# Editing an antibody against a STAS domain protein

The target, a STAS domain-containing protein from an unclassified Amycolatopsis: MPSHENASAGSSADDSLVVARRHIDGVTVLTVTGEVDLLTVADFTAALGSVPPGPLALDLTGVTFLDSSGINAILRASGKVEAAGDRLLVIADIADETDTVGRPLRLSGADELLTFAPSVTAALARLR

The starting antibody Fv, heavy and light variable domains: VH: EVQLLESGGGLVQPGGSLRLSCAASGFTFSTAIMSWVRQAPGKGLELVSDIFLKASNYATYYSDSVKDRFTISRDDSKNTLYLQMNSLRAEDTAVYYCTVLERKSKVYWGQGTLVTVSS VL: DIQLTQSPSSLSASVGDRVTITCRASQSVGLLIYIVIHWYQQKPGKAPKLLIYRTSSLQSGVPSRFSGSGSGTDFTLTISSLQPEDFATYYCQHHTLDGMTFGGGTKVEIK

Here is the predicted structure of the unmutated complex.
């Protein structure tokens, strides 16, 4: 897989999705920027699959569009992390009825299967 | 400007074969999802097949009505989408459109090519 | 898996009328259905043209009298003041990794 293979630094030449990975105090932080949809979900899934075992903070505050394919990828990643005995926290504004991430998560019901934090700092405090 | 030009349609007998081509320009072909959609005379739009990106190993989807008879393929080096249609039936008579899903939900359609399956 | 039902299948209207077309998605069993709808216009002998994408976003070059709304399983295309060039057939569409689905179409005719 040439130009789109590296899921940990997750960028394509078309800049439609960027995933940055950091490791802070034993927690992996993935920061996602751009659109998560049919065109990018394969790259997004690869980035989620590359995460080493352990707690995961998934920062979706830079996501500008999220469809059902992206929601399913998040839920699969959450299930994998929880099956390993770890926790996943999603950074997104679930309460804002117009939020580009929180709204699809709430309308799909996925929010009932996920745990949220208001910021990366808050997520790290809960995950260490 | 995006251009999609379908070709390869025509009159064919039941049981016959045709290969459709869609020559594309004006966008980055390799990062777009390509599809064939058909419309029988006086009827609505029906998906024939999707073909996805290299990142998905060019995953494909076929409608049940064409599965095992039609094969979608793409050549990213030639910016061309193909549809191989085998074992054609009268109900396959339609205008066949090439369609593109590009970044930010941009969708483009060709002008279509008519396939008529008749004895 | 998702079926789209448009209503009405046809309607007659006059220039200046407000026109509303609905698209209802069948509920699939399961938690994970988040549906966005795209709207297309098709005139006789022409390819479909995208009007509204992602439920409510207006495609570039499309007049502002067109709008889309809805969520869950119920979606609407509205033409606030019908113009002579708007007499056409309208389709809703949903596209996923498991293919794309079109509604059956709504033909808007001159009264």
């Amino acid at each position: 897989m040439p130009s789109h293979e590296n899921a940990s630094a997750g960028s394509s030449a078309d800049d439609s999705l960027v995933v940055a990975r950091r490791h802070i105090d034993g927690v992996t932080v993935l920061t996602v920027t751009g659109e998560v949809d049919l065109l990018t979900v394969a790259d997004f899934t690869a980035a989620l699959g590359s995460v080493p075992p352990g707690p995961l903070a998934l920062d979706l505050t830079g996501v500008t569009f999220l469809d059902s394919s992206g929601i399913n990828a998040i839920l699969r990643a959450s299930g994998k992390v929880e099956a390993a005995g770890d926790r996943l926290l999603v950074i997104a504004d679930i309460a804002d009825e117009t939020d580009t991430v929180g709204r699809p998560l709430r309308l799909s019901g996925a929010d009932e299967l996920l745990t949220f934090a208001p910021s990366v700092t808050a997520a790290l405090a809960r995950l260490r | 400007e995006v251009q999609l030009l379908e070709s390869g349609g025509g009159l064919v007998q039941p049981g016959g074969s045709l290969r459709l081509s869609c020559a594309a320009s004006g966008f980055t072909f390799s990062t777009a999802i390509m599809s064939w959609v058909r419309q029988a005379p006086g009827k609505g739009l029906e998906l024939v097949s999707d073909i996805f990106l290299k990142a998905s190993n060019y995953a494909t989807y076929y409608s049940d009505s064409v599965k095992d008879r039609f094969t979608i393929s793409r050549d990213d080096s030639k910016n061309t989408l193909y549809l191989q249609m085998n074992s054609l039936r009268a109900e396959d008579t339609a205008v066949y459109y090439c369609t593109v899903l590009e970044r930010k939900s941009k969708v483009y359609w060709g002008q279509g090519t008519l396939v008529t399956v008749s004895s | 898996d998702i079926q789209l039902t448009q209503s009405p299948s046809s309607l007659s209207a006059s220039v200046g009328d407000r026109v509303t077309i609905t698209c209802r998605a069948s509920q699939s069993v399961g938690l994970l259905i988040y549906i966005v709808i795209h709207w297309y216009q098709q005139k006789p002998g022409k390819a479909p043209k995208l009007l509204i994408y992602r439920t409510s976003s207006l495609q570039s070059g499309v007049p502002s009298r067109f709008s889309g709304s809805g969520s869950g399983t119920d979606f609407t295309l509205t033409i606030s003041s019908l113009q002579p060039e708007d007499f056409a057939t309208y389709y809703c569409q949903h596209h996923t990794l498991d293919g794309m689905t079109f509604g059956g179409g709504t033909k808007v005719e001159i009264k």

Numbering runs sequentially along each chain, and antibody residues are labelled heavy or light. The Fv faces a hydrophobic pair on a target loop, Leu38 and Leu39, with acidic Glu35 and Asp37 nearby and helical residues Ile71, Pro104 and Leu107 also in reach. All structures and binding effects here are model predictions, not experimental results.

Each variant is built on the best design so far, the incumbent.

## Variant 1

Heavy Ala55Ser, light Leu31Lys and light Arg54Asn are together predicted to be severely damaging. No reliable pose emerges. In the incumbent, light Arg54 in CDR-L2 forms salt bridges with target Glu35 and Asp37, which neutral asparagine cannot reproduce. Light Leu31 rests against target Leu113, so adding charge there may also hurt.

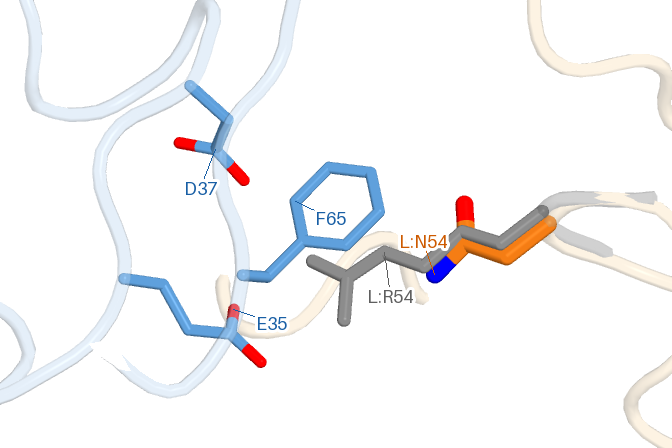
Light Arg54Asn, overlaid on the earlier pose, with the old side chain gray, the new one orange and target Glu35, Asp37 and Phe65 blue. Here and below, any dashes link polar atoms that lie close in one sampled model; a bond that most other predictions lack is treated as absent in the text.

## Variant 2

With heavy Ile33Met and Arg103Lys, predicted affinity increases, and both edits are kept. Their own contacts do not explain the gain: heavy 33 in CDR-H1 loosens against target Leu38 and Leu39, while heavy 103 in CDR-H3 loses its hydrogen bond to the Asp14 backbone. The benefit may come from neighbours, since heavy Leu101 now meets target Leu39 and heavy Lys104 pairs with Glu35, although a few other contacts fade.

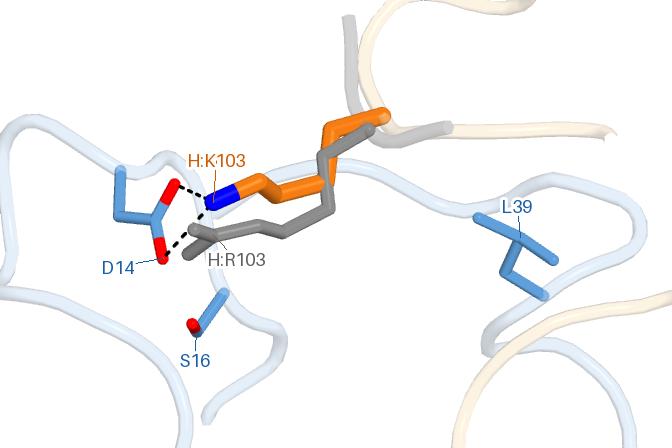
Heavy Arg103Lys with target Asp14, Ser16 and Leu39.

## Variant 3

Combining heavy Met33Ile, heavy Lys103Asp and light Asp98Asn sharply decreases predicted affinity. The pose becomes uncertain. Heavy Lys103 only brushes target Leu39, but reversing its charge may bring repulsion from the target's nearby acids.

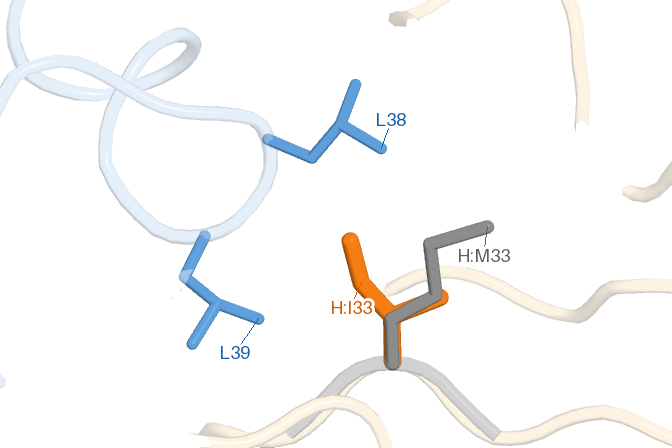
Heavy Met33Ile, overlaid on the earlier pose, with target Leu38 and Leu39.

## Variant 4

Heavy Phe52Leu, light Leu32Thr and light Tyr34Asn yield a variant predicted to bind far more weakly, with no dependable pose. In CDR-L1, light Tyr34 lies across target Ile71, Pro104 and Leu107, and light Leu32 meets Gly109. Smaller polar replacements probably leave this patch poorly covered, though the CDR-H2 edit beside target Leu38 could contribute.

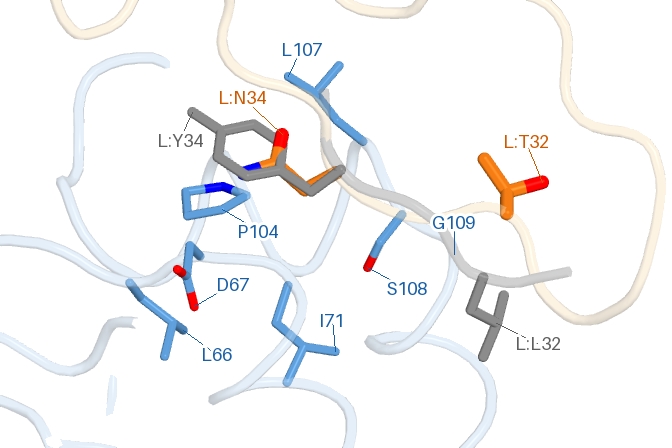
Light Tyr34Asn and Leu32Thr with target Ile71, Pro104, Leu107 and Gly109.

## Variant 5

The pairing of heavy Leu53Phe and light Arg54Gln is predicted to be strongly damaging. The antibody adopts a different pose. Light Gln54 retains contact with target Phe65 and hydrogen-bonds to the Leu66 backbone, but both salt bridges vanish, suggesting that polarity cannot replace charge. Heavy Phe53, despite its bulk, only grazes target Leu39.

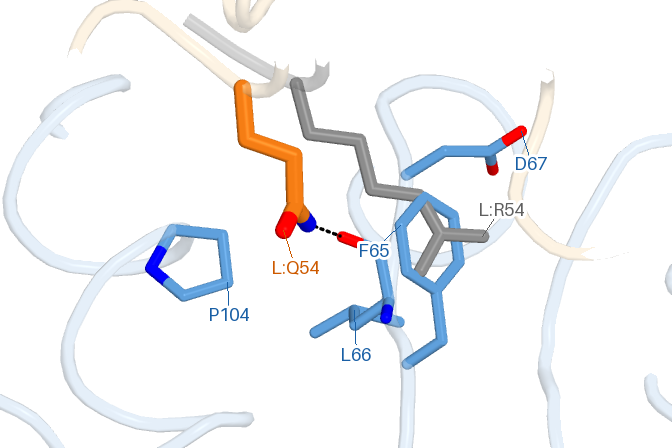
Light Arg54Gln, with the old binder overlaid on the new pose, beside target Phe65, Leu66 and Asp67.

## Variant 6

Heavy Thr31Ile, heavy Leu53Asn and light Leu32Pro are predicted to be tolerated, with essentially no change, so the incumbent stays. Heavy Ile31 reaches target Ala13 and Asp14, and heavy Asn53 hydrogen-bonds to the Leu39 backbone. Light Pro32 extends from target Gly109 to Ser108, Ala110 and Leu113. These extra contacts bring no net gain.

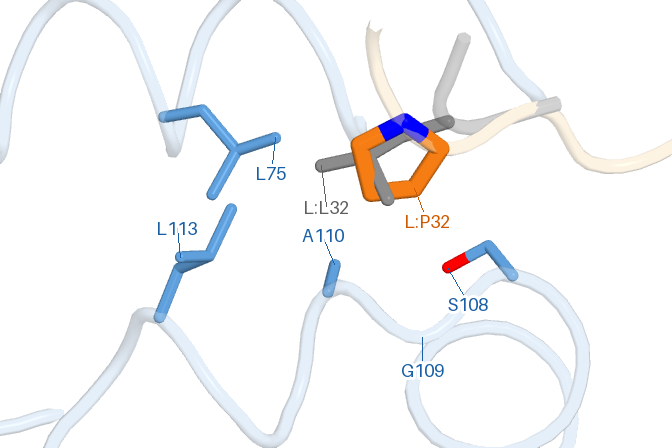
Light Leu32Pro with target Ser108, Gly109, Ala110 and Leu113.

## Variant 7

Predicted affinity decreases with light Ile33Leu and Leu97Ile. Light 33 remains marginal to target Leu107 and Ser108, while light 97 in CDR-L3 slackens against Ser69. Isoleucine branches closer to the backbone than leucine and may fit less well there.

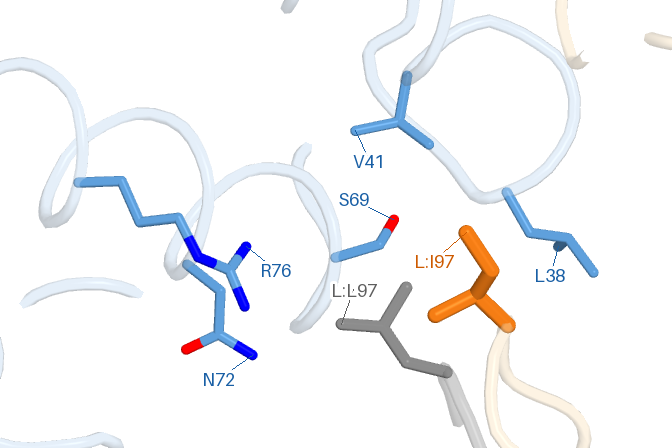
Light Leu97Ile with target Leu38, Val41 and Ser69.

## Variant 8

A variant carrying heavy Thr31Ala and Phe52Arg is predicted to bind much more weakly. It has no trustworthy pose. The original residues only skim target Leu39 and Leu38, respectively, but placing charged arginine beside a hydrophobic leucine is a plausible cost.

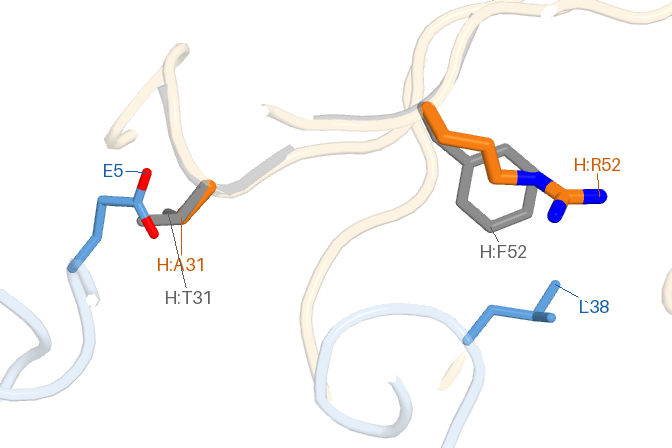
Heavy Thr31Ala and Phe52Arg, overlaid on the earlier pose, with target Glu5 and Leu38.

## Variant 9

Heavy Ala55Ser, Ser56Ala and Val107Thr are predicted to be advantageous, and all three carry forward. Heavy Ser55 and Ala56 in CDR-H2 stay in light contact around target Ala42, and heavy Thr107 has no lasting contact. Heavy Leu53 regains its packing against target Leu39, perhaps because the loop settles differently. The serine also appears in variant 1, which points to the light-chain edits for that loss.

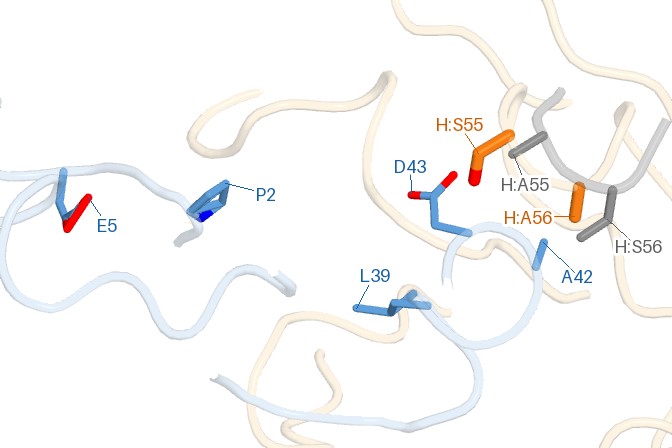
Heavy Ala55Ser and Ser56Ala with target Leu39, Ala42 and Asp43.

## Variant 10

Together, heavy Lys103Arg, light Leu31Ile and light Tyr34Phe decrease predicted affinity. In this incumbent, heavy Lys103 forms a salt bridge with target Asp14, which arginine fails to keep. Light Phe34 retains target Pro104 and Leu107 but loses Asp67, Ser68 and Ile71, so the tyrosine hydroxyl may help seat the ring. Light 31 makes no stable contact either way.

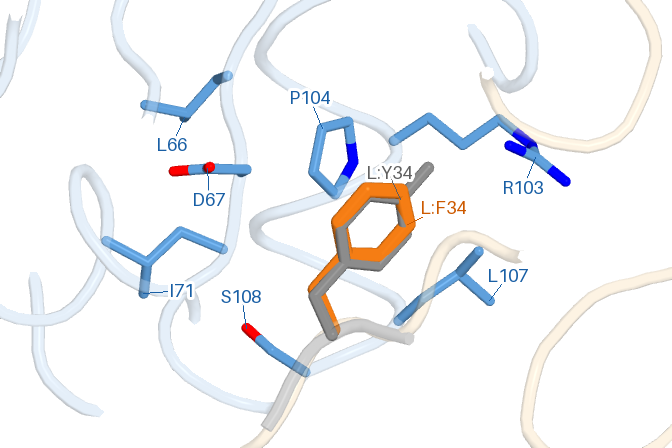
Light Tyr34Phe with target Asp67, Ile71, Pro104 and Leu107.

## Variant 11

Heavy Phe52Ile, Leu53Val and Lys104Glu cause a steep fall in predicted affinity, leaving the pose unresolved. Heavy Lys104 pairs with target Asp15 in the incumbent, so glutamate would probably turn attraction into repulsion. The other edits shrink the side chains facing target Leu38 and Leu39.

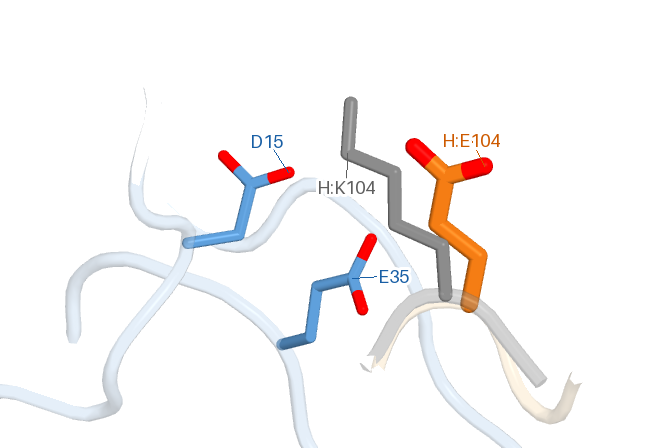
Heavy Lys104Glu, overlaid on the earlier pose, with target Asp15 and Glu35.

## Variant 12

Light Gly30Tyr, Arg54Phe and His95Gly are predicted to be highly damaging. No convincing pose is found. Phenylalanine cannot form the salt bridges to target Glu35 and Asp37, and glycine removes the CDR-L3 ring resting on Leu38. Either loss could matter.

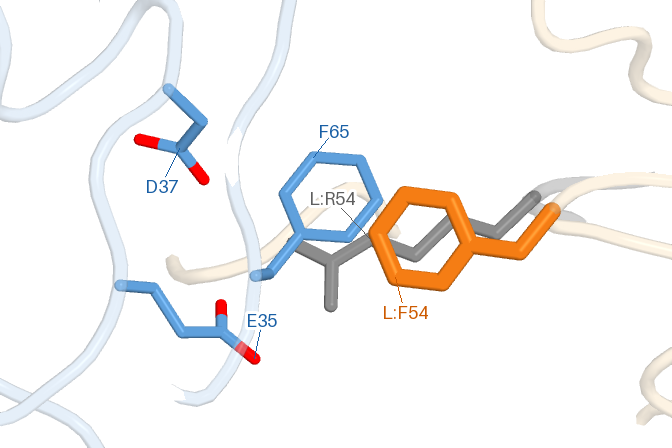
Light Arg54Phe, overlaid on the earlier pose, with target Glu35, Asp37 and Phe65.

## Variant 13

With heavy Met33Ile, Ser55Ala and Ser105Gly, the antibody is predicted to bind more weakly. Heavy Ile33 contacts both target leucines, where methionine contacts only Leu38. However, heavy Leu53 loses its hold on target Leu39, and heavy 105 gives up a faint contact with Phe65. These losses may outweigh the gain.

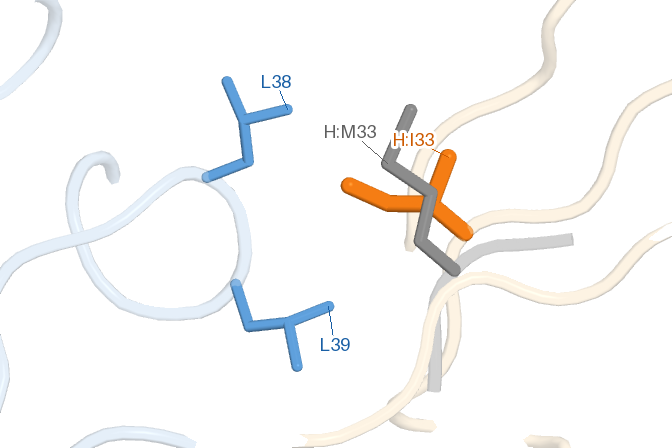
Heavy Met33Ile with target Leu38 and Leu39.

## Variant 14

Predicted affinity drops greatly with heavy Phe27Tyr, Ala32Ile and Phe52Leu. The pose cannot be placed reliably. Heavy Ile32 might crowd CDR-H1 near target Leu39, and heavy 52 again loses its ring beside Leu38, but the incumbent's slight contacts offer little explanation.

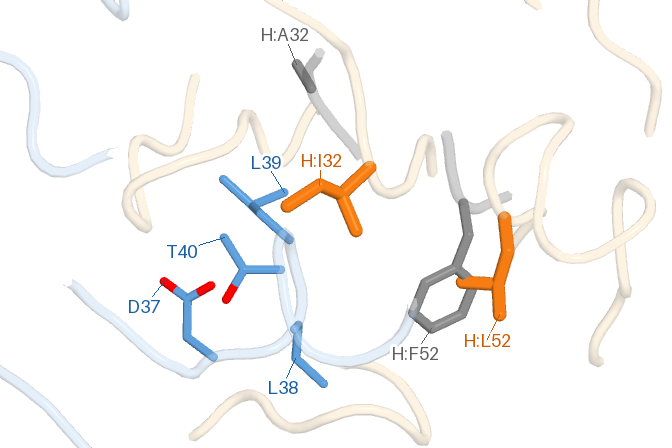
Heavy Ala32Ile and Phe52Leu, overlaid on the earlier pose, with target Asp37, Leu38 and Leu39.

## Variant 15

Heavy Met33Leu, heavy Glu102Leu and light Gln59Phe give a variant predicted to bind more tightly, and it becomes the incumbent. The edited positions' contacts hardly change: heavy 33 still meets target Leu38, heavy 102 grazes Leu39, and light 59 has no persistent partner. Removing a negative charge near an acidic surface may help, though no edit is isolated.

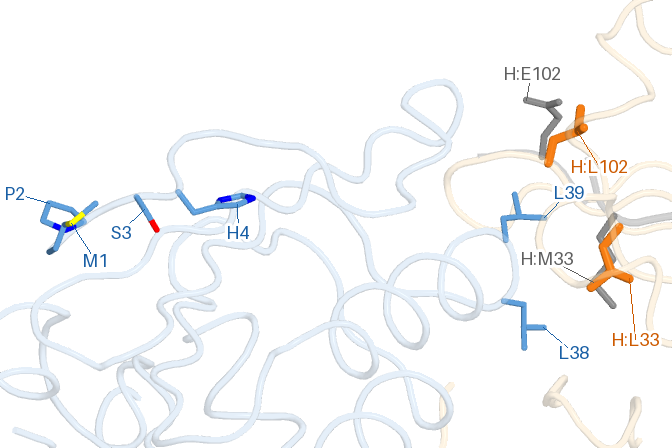
Heavy Met33Leu and Glu102Leu with target Leu38 and Leu39.

## What the target wants

The best design is variant 15, predicted to bind far more tightly than the start: VH: EVQLLESGGGLVQPGGSLRLSCAASGFTFSTALMSWVRQAPGKGLELVSDIFLKSANYATYYSDSVKDRFTISRDDSKNTLYLQMNSLRAEDTAVYYCTVLLKKSKTYWGQGTLVTVSS VL: DIQLTQSPSSLSASVGDRVTITCRASQSVGLLIYIVIHWYQQKPGKAPKLLIYRTSSLFSGVPSRFSGSGSGTDFTLTISSLQPEDFATYYCQHHTLDGMTFGGGTKVEIK

It carries heavy Ile33Leu, Ala55Ser, Ser56Ala, Glu102Leu, Arg103Lys and Val107Thr, plus light Gln59Phe, and its interface is confidently modelled.

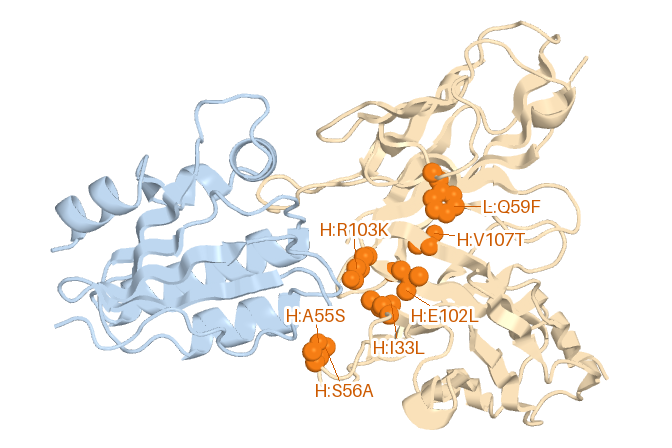
The final complex, target pale blue and binder pale orange, with side chains that differ from the start as orange spheres.

The predictions favor a largely hydrophobic enclosure for target Leu38, formed by heavy Leu33, Phe52 and Leu101 with light His95 and Leu97, while heavy Leu53 covers target Leu39. They favor positive charge opposite the target's acids: light Arg54 at Glu35 and Asp37, and heavy Lys104 at Glu35. Light Tyr34 supplies a broad ring over target Ile71, Pro104 and Leu107, with a polar tip suited to nearby Asp67.

Because edits always come in groups, individual roles remain inferences. Still, every variant replacing heavy Phe52, light Arg54 or light Tyr34 is predicted to bind more weakly, as is each with an acid at heavy 103 or 104. The predictions favor avoiding those edits and preserving the packing around the two target leucines.